The target is the polymerase nucleotidyl transferase domain-containing protein from Micromonospora sp. TSRI0369, which may be shown here as a single domain: MTISGMKRQRAALLVEQFLERLDQLQDEWPLRLVTEVCVFGSFARGAPEPADVDLDIEFDGTDWQFASERAQALSAGRDPHGDLRRPLVGRTRGCQLVYNMRARADFDLTLL
The starting binder is a nanobody, its residues numbered sequentially along the chain: EVQLVESGGGLVQAGGSLRLSCVASGITTEQPNEAWYRQPPGNERDWVATIFDEFQRWADSVKGRFTVSRDNAKNTLYLQMNSLEPEDTATYYCWDWELQIWGQGTLVTVSS

Folding the sequences together gives this model.
Amino acid sequence: MTISGMKRQRAALLVEQFLERLDQLQDEWPLRLVTEVCVFGSFARGAPEPADVDLDIEFDGTDWQFASERAQALSAGRDPHGDLRRPLVGRTRGCQLVYNMRARADFDLTLL
Amino acid sequence: EVQLVESGGGLVQAGGSLRLSCVASGITTEQPNEAWYRQPPGNERDWVATIFDEFQRWADSVKGRFTVSRDNAKNTLYLQMNSLEPEDTATYYCWDWELQIWGQGTLVTVSS
Repeated sequence: MTISGMKRQRAALLVEQFLERLDQLQDEWPLRLVTEVCVFGSFARGAPEPADVDLDIEFDGTDWQFASERAQALSAGRDPHGDLRRPLVGRTRGCQLVYNMRARADFDLTLL
Repeated sequence: EVQLVESGGGLVQAGGSLRLSCVASGITTEQPNEAWYRQPPGNERDWVATIFDEFQRWADSVKGRFTVSRDNAKNTLYLQMNSLEPEDTATYYCWDWELQIWGQGTLVTVSS
């Protein structure tokens, strides 16, 4: 068998670690802008060996300071969401993050 | 299903022009943060241009020759490439920063 997924126990640990980091930093800018975190994809559907953990980070895009920083990153061809991603996942593999998808796409989102 | 599909690539002589399209399906958005990248043969992907809000930004190597635009009604991102040079030969990809996905790419070959 070609290895193509992770064990569900590891996926659950990744979610637990993600939520712990969010809780630790939720009162600090910019993570205080996060309003919801949702899972979707195979992990959310209960797969025993999901390929990754798919997470949607909903945040307040109207905060002008963060909008300005995102525009600066975009103007340089860089990731506009790095200040959200780095504290939450760091160097951890196995999480796929998307941003503000509730209004943009028909994903089956499960609130955490 | 959400996907990005590039088209419009081909063979063109130096000094010529091409317009690339990237059609997004499965999303609705008023102000997407989307970009063009290119991968020359045997090299890494390089940033080419970004559109965000009403602004455009370009890599120095294409400034003044390429224009990026978007038709929100068609959910389509465009790259107008003028005064093409052999160094512009590459596979061109569109990228959506919120969805974190790439298209399949469209090959542009500029002959001298």
Everything said here about structure or binding was computed by a model that scores predicted interfaces; nothing was measured.

The first candidate carried two mutations in the binder, P32F in CDR1 and F55Y in CDR2. The binder bearing both was predicted to stick to the target worse than the running best, which at this point was the starting design, so neither was kept. The model could not place either version on the target with any confidence, so no contacts explain the result. Because the mutations came together, neither can be blamed alone.

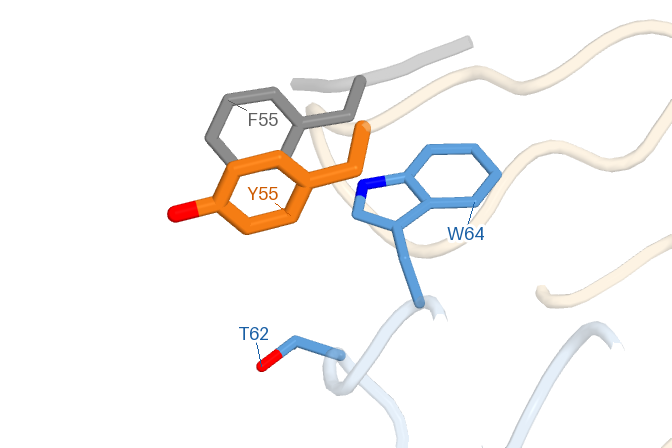
Close-up of F55Y with the target's T62 and W64; the old side chain is gray, the new one orange and the target blue. The close-ups each come from a single predicted structure, whose polar contacts are dashed; the text goes by what most predictions agree on, which may be fewer bonds.

The next candidate changed the binder's I27, in CDR1, to serine: I27S. Its modelled consequence for complex formation with the target was a loss, and I27 stayed. Serine is smaller and polar where isoleucine is greasy, so lost hydrophobic bulk may have mattered. That is only an inference, since neither version had a trustworthy pose.

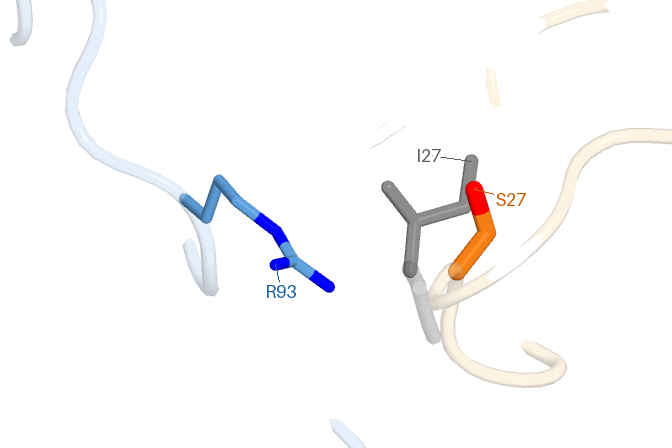
Close-up of I27S with the target's R93.

F52V came next, trimming an aromatic side chain in the binder's CDR2 to a small branched one. On the matter of F52V, predicted binding suffered, and the running best was unchanged. Valine is still hydrophobic but has no ring and covers less surface, which may be the cost. With no reliable placement before or after, the contacts could not confirm it.

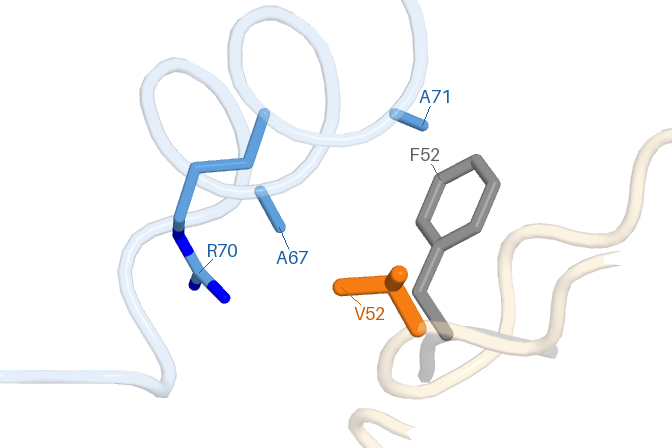
Close-up of F52V with the target's A67, R70 and A71.

The following candidate reversed a charge in the binder's CDR3 with E98K. The mutation was thought to leave this binder less able to bind the target, and it was dropped. Glutamate is negative and lysine positive, so any attraction to a positive patch would turn into repulsion. The pose was too uncertain to say which target residue, if any, was involved.

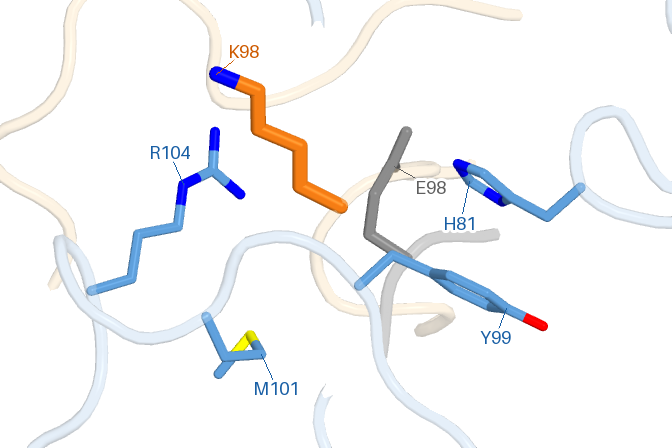
Close-up of E98K with the target's H81, Y99, M101 and R104.

Two lysines were then introduced together, P32K in CDR1 and T50K in CDR2. The predicted verdict for binding was impairment, and the binder kept P32 and T50. Both mutations add a long, positively charged side chain, which may not suit the surface, but the pair cannot be separated and neither version was placed confidently.

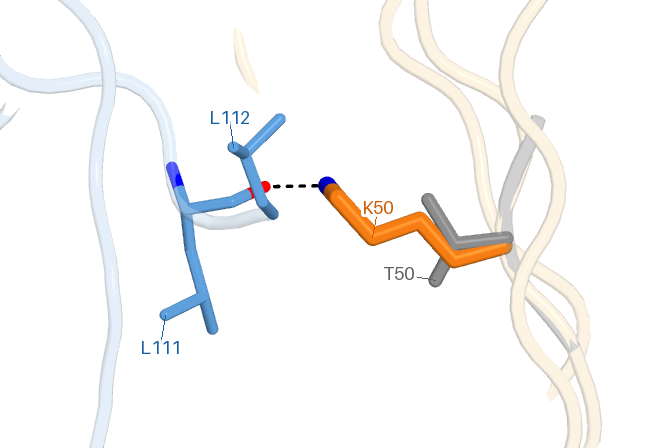
Close-up of T50K with the target's L111 and L112.

Another pair followed: I27T in CDR1 and E98V in CDR3. Seemingly, this variant's affinity for the target was lower than that of the running best, so both mutations were discarded. Threonine gives up some of isoleucine's greasy character, and valine removes glutamate's charge. Either could have hurt; without a dependable pose, the model did not show which.

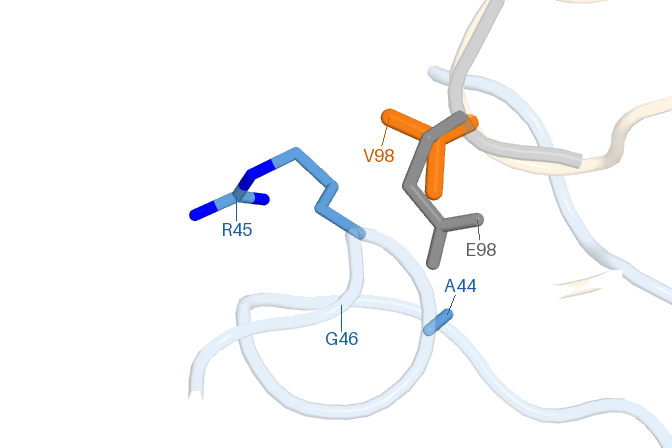
Close-up of E98V with the target's A44, R45 and G46.

P32D put a negative charge into CDR1 in place of proline. The binder bearing it was predicted to stick to the target worse than the running best, and P32 remained. Proline's ring restrains the backbone, and aspartate lacks that restraint, so the loop may have lost a favorable shape. No contact was defined well enough to test the idea.

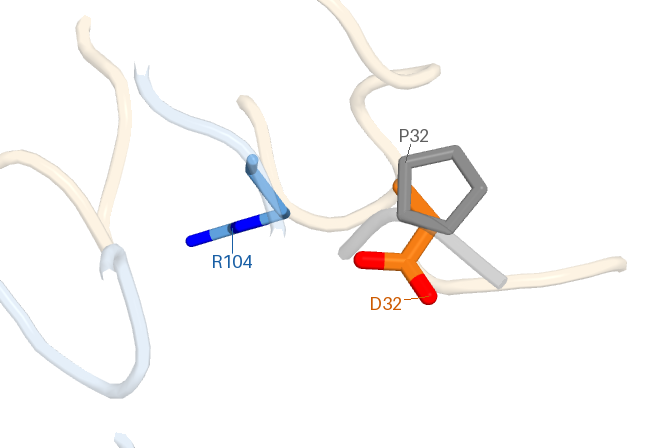
Close-up of P32D with the target's R104.

I27W went the other way from serine and threonine, enlarging the CDR1 side chain. Its expected consequence for complex formation was again a loss, and the mutation was not carried forward. Tryptophan is hydrophobic but much bulkier than isoleucine, so this position may favor a greasy side chain of moderate size. The uncertain poses leave that as a guess.

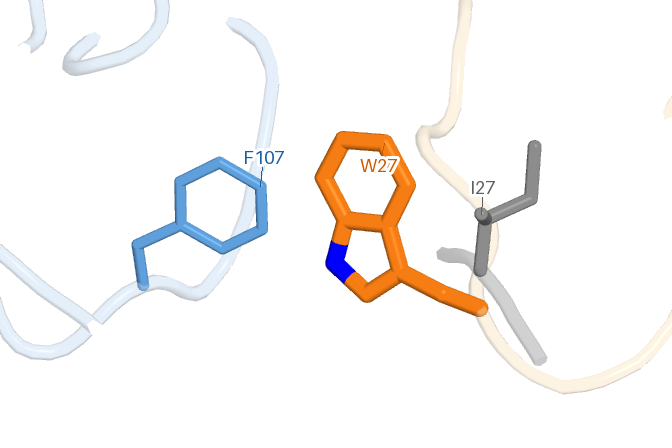
Close-up of I27W with the target's F107.

In CDR2, T50L exchanged a small polar side chain for a larger greasy one. On the matter of T50L, predicted binding suffered, and T50 was retained. Leucine, like the lysine tried earlier, reaches further than threonine, so extra length may be unwelcome here. The model gave no firm contacts that would settle it.

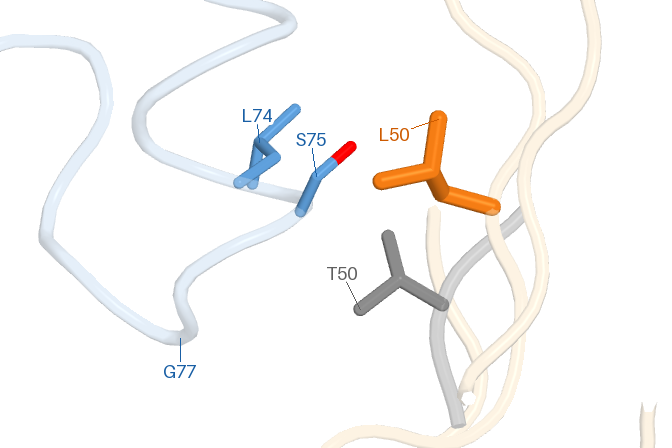
Close-up of T50L with the target's L74, S75 and G77.

F52N replaced the same CDR2 phenylalanine that valine had replaced, this time with a polar residue. The variant was thought to leave this binder less able to bind the target, and it was set aside. Asparagine, like valine, lacks an aromatic ring, which fits the idea that the ring is useful. The interface was still not placed well enough to see it.

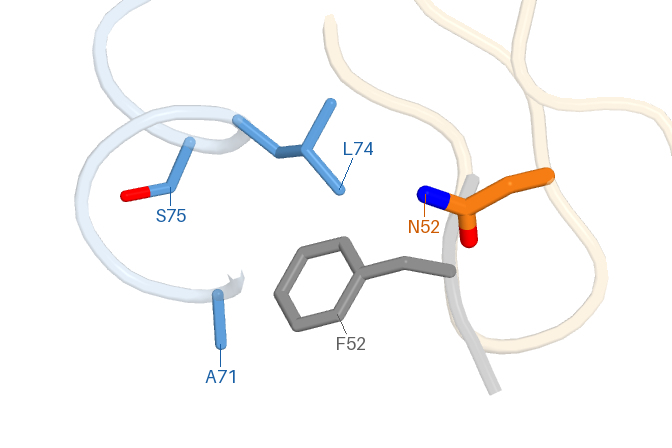
Close-up of F52N with the target's A71, L74 and S75.

W97K exchanged a large aromatic in CDR3 for a positively charged chain. With it introduced, the modelled verdict for binding was impairment, and W97 stayed in the running best. The added charge may be poorly tolerated, although the contacts offered no explanation.

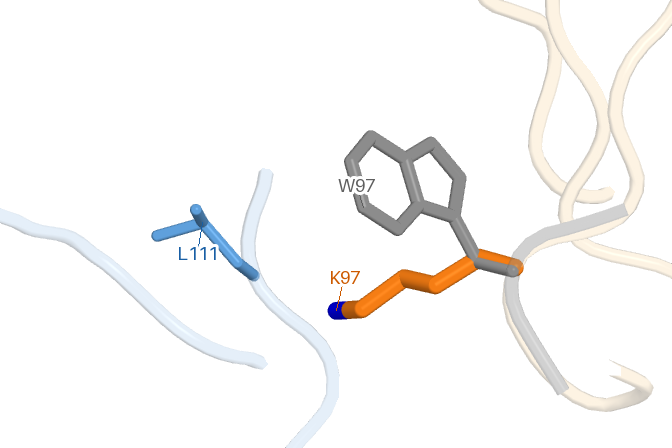
Close-up of W97K with the target's L111.

W97R tried the other long, positive side chain at the same CDR3 position. Seemingly, its affinity for the target was also lower than that of the running best, so it was rejected. Two positively charged replacements had now fallen short, consistent with charge being the difficulty, but neither had a dependable pose.

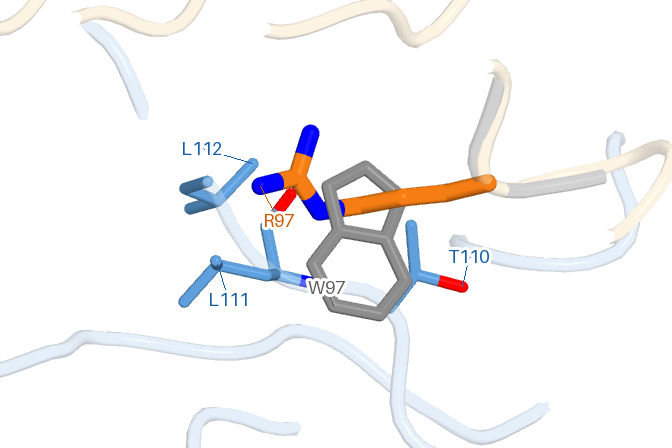
Close-up of W97R with the target's T110, L111 and L112.

P32L returned to CDR1 with an uncharged, greasy side chain. The binder bearing it was predicted to stick to the target worse than the running best, and P32 was kept. Leucine shares neither the charge of aspartate nor that of lysine, but like them it lacks proline's ring. Loss of backbone restraint therefore remains a possible reason, unsupported by any clear contact.

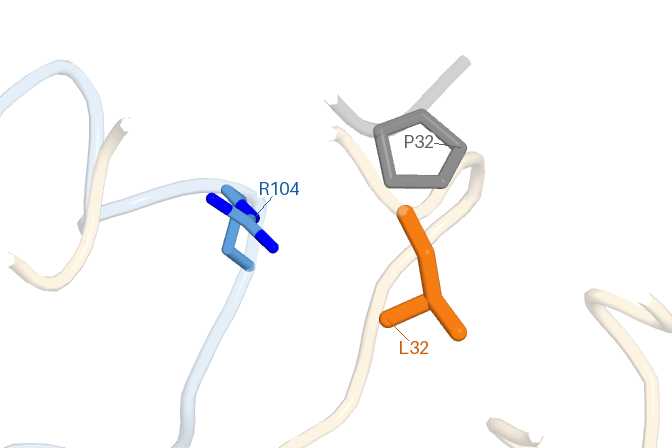
Close-up of P32L with the target's R104.

The next candidate combined two CDR2 mutations, F55Y and R57F. Their modelled consequence for complex formation was a large gain, and both entered the running best. The binder was now placed confidently. Y55's side chain hydrogen-bonded to the backbone of the target's T62 and its ring lay against W64 and A67, while F57 covered A67, S68 and A71. Two aromatic rings on a largely nonpolar patch may explain the gain. F55Y had appeared earlier in a losing pair, and neither mutation was tested alone, so the credit is shared.

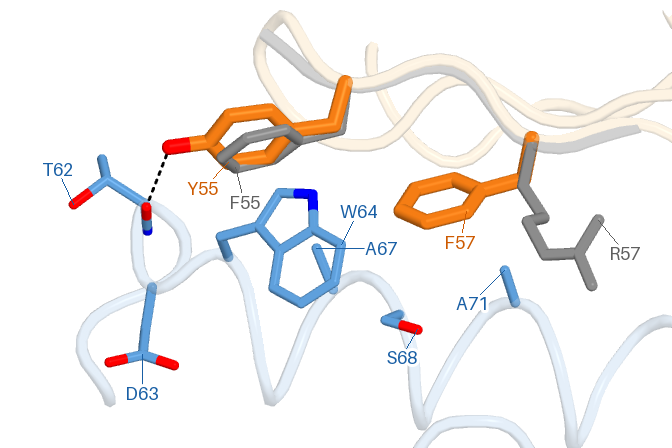
Close-up of R57F and F55Y with the target's T62, D63, W64, A67, S68 and A71.

E30I replaced a charged CDR1 residue with a greasy one. On the matter of E30I, predicted binding suffered badly, and E30 was kept. In the running best, E30 had made no lasting contact with the target, yet with I30 the confident placement disappeared. The contacts do not account for so large a loss.

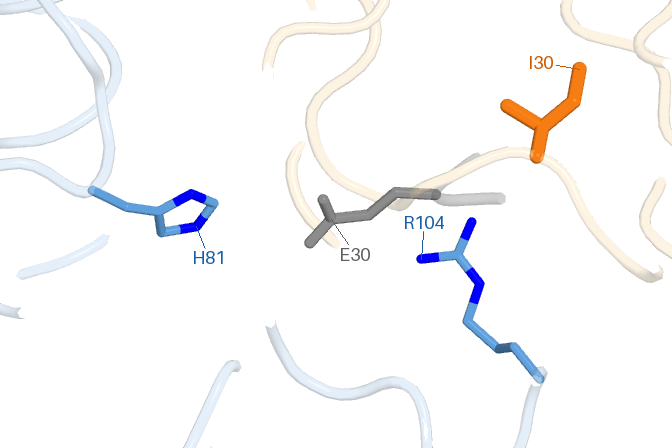
Close-up of E30I with the target's H81 and R104.

W97P then replaced the CDR3 tryptophan with a compact proline. The variant was thought to leave this binder better able to bind the target, and it became the running best. W97 had rested against the target's L74, R78, D79 and P80 and hydrogen-bonded to D79; P97 only grazed P80 and H81. Meanwhile the binder's W95 gained contact with L74 and P80. The smaller residue may have made room for W95, a trade that was predicted to pay.

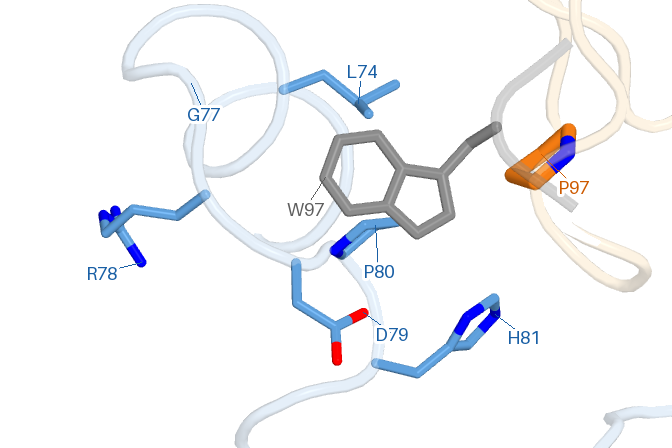
Close-up of W97P with the target's L74, G77, R78, D79, P80 and H81.

E98D shortened the acidic side chain in CDR3 while keeping its charge. With it introduced, the modelled verdict for binding was improvement, and D98 was carried forward. Both E98 and D98 touched the target's Y99 and formed a salt bridge with R104, but D98 also gained a backbone-to-backbone hydrogen bond with Y99. Elsewhere, the backbones of T28 and P97 gained hydrogen bonds to R104 and H81, and Q100's side chain gained one to the backbone of L97; W95 lost its contact with L74. The shorter acid may let the loop settle closer without giving up its charge.

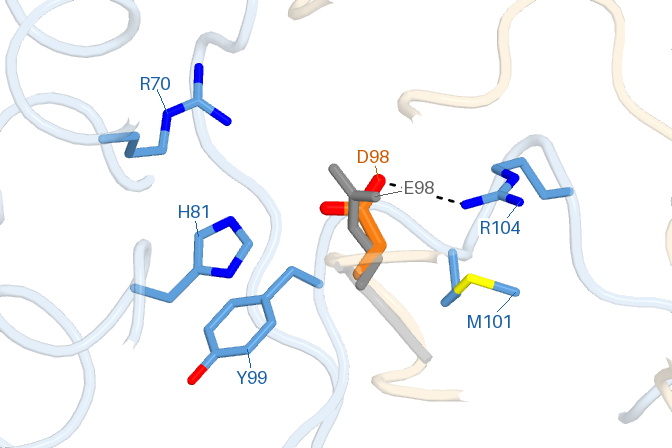
Close-up of E98D with the target's R70, H81, Y99, M101 and R104.

N33E exchanged a neutral polar CDR1 residue for a negative one. Seemingly, its affinity for the target was far lower than that of the running best, and N33 stayed. N33 had only brushed the target's R70. Opposite charges would ordinarily attract, so the loss of a confident pose with E33 is not explained by the contacts.

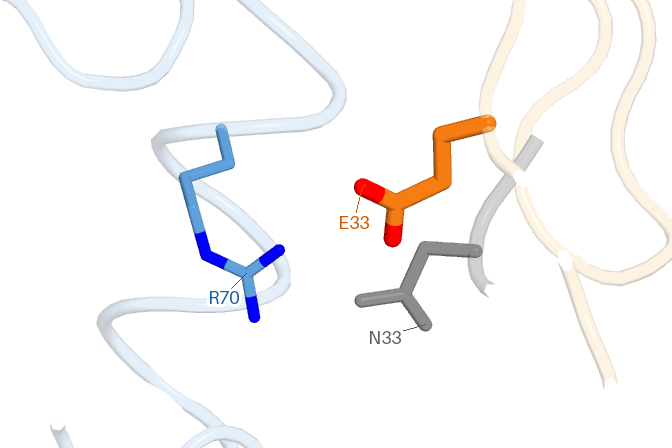
Close-up of N33E with the target's R70.

The overall best was therefore the candidate carrying F55Y, R57F, W97P and E98D, predicted to bind far better than the starting design: EVQLVESGGGLVQAGGSLRLSCVASGITTEQPNEAWYRQPPGNERDWVATIFDEYQFWADSVKGRFTVSRDNAKNTLYLQMNSLEPEDTATYYCWDPDLQIWGQGTLVTVSS

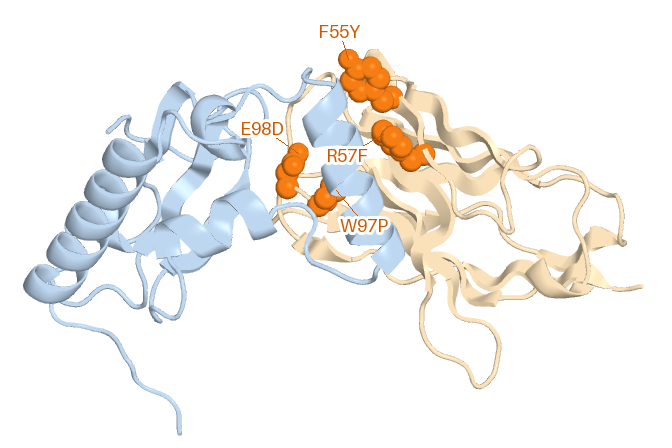
The whole final complex, with the target pale blue, the binder pale orange and the side chains that differ from the start as orange spheres.

What the predictions favor at this target is a greasy, aromatic CDR2 joined to an acidic CDR3. F52, Y55 and F57 cover the target's helical patch around W64, A67, S68, A71 and L74. Position 52 seems to want its ring, since valine and asparagine both did worse; Y55 and F57 are supported only as a pair. Near L74, T50 is best left small, though its lysine variant was tested only alongside another mutation.

In CDR3, position 98 needs a negative charge facing R104: aspartate was favored over glutamate, while lysine, and valine in a pair, did worse. D96 also forms a salt bridge with R104, but was never varied. Position 97 favors compact proline over tryptophan, and lysine and arginine are to be avoided. W95 against P80 and L99 against V98 and M101 add untested greasy contacts.

In CDR1, I27 rests on R104 and is best kept, as smaller polar and bulkier aromatic replacements both fell short. P32 makes no listed contact, yet every replacement tried, alone or in a pair, was predicted to do worse. E30I and N33E are also best avoided, even though the contacts do not say why.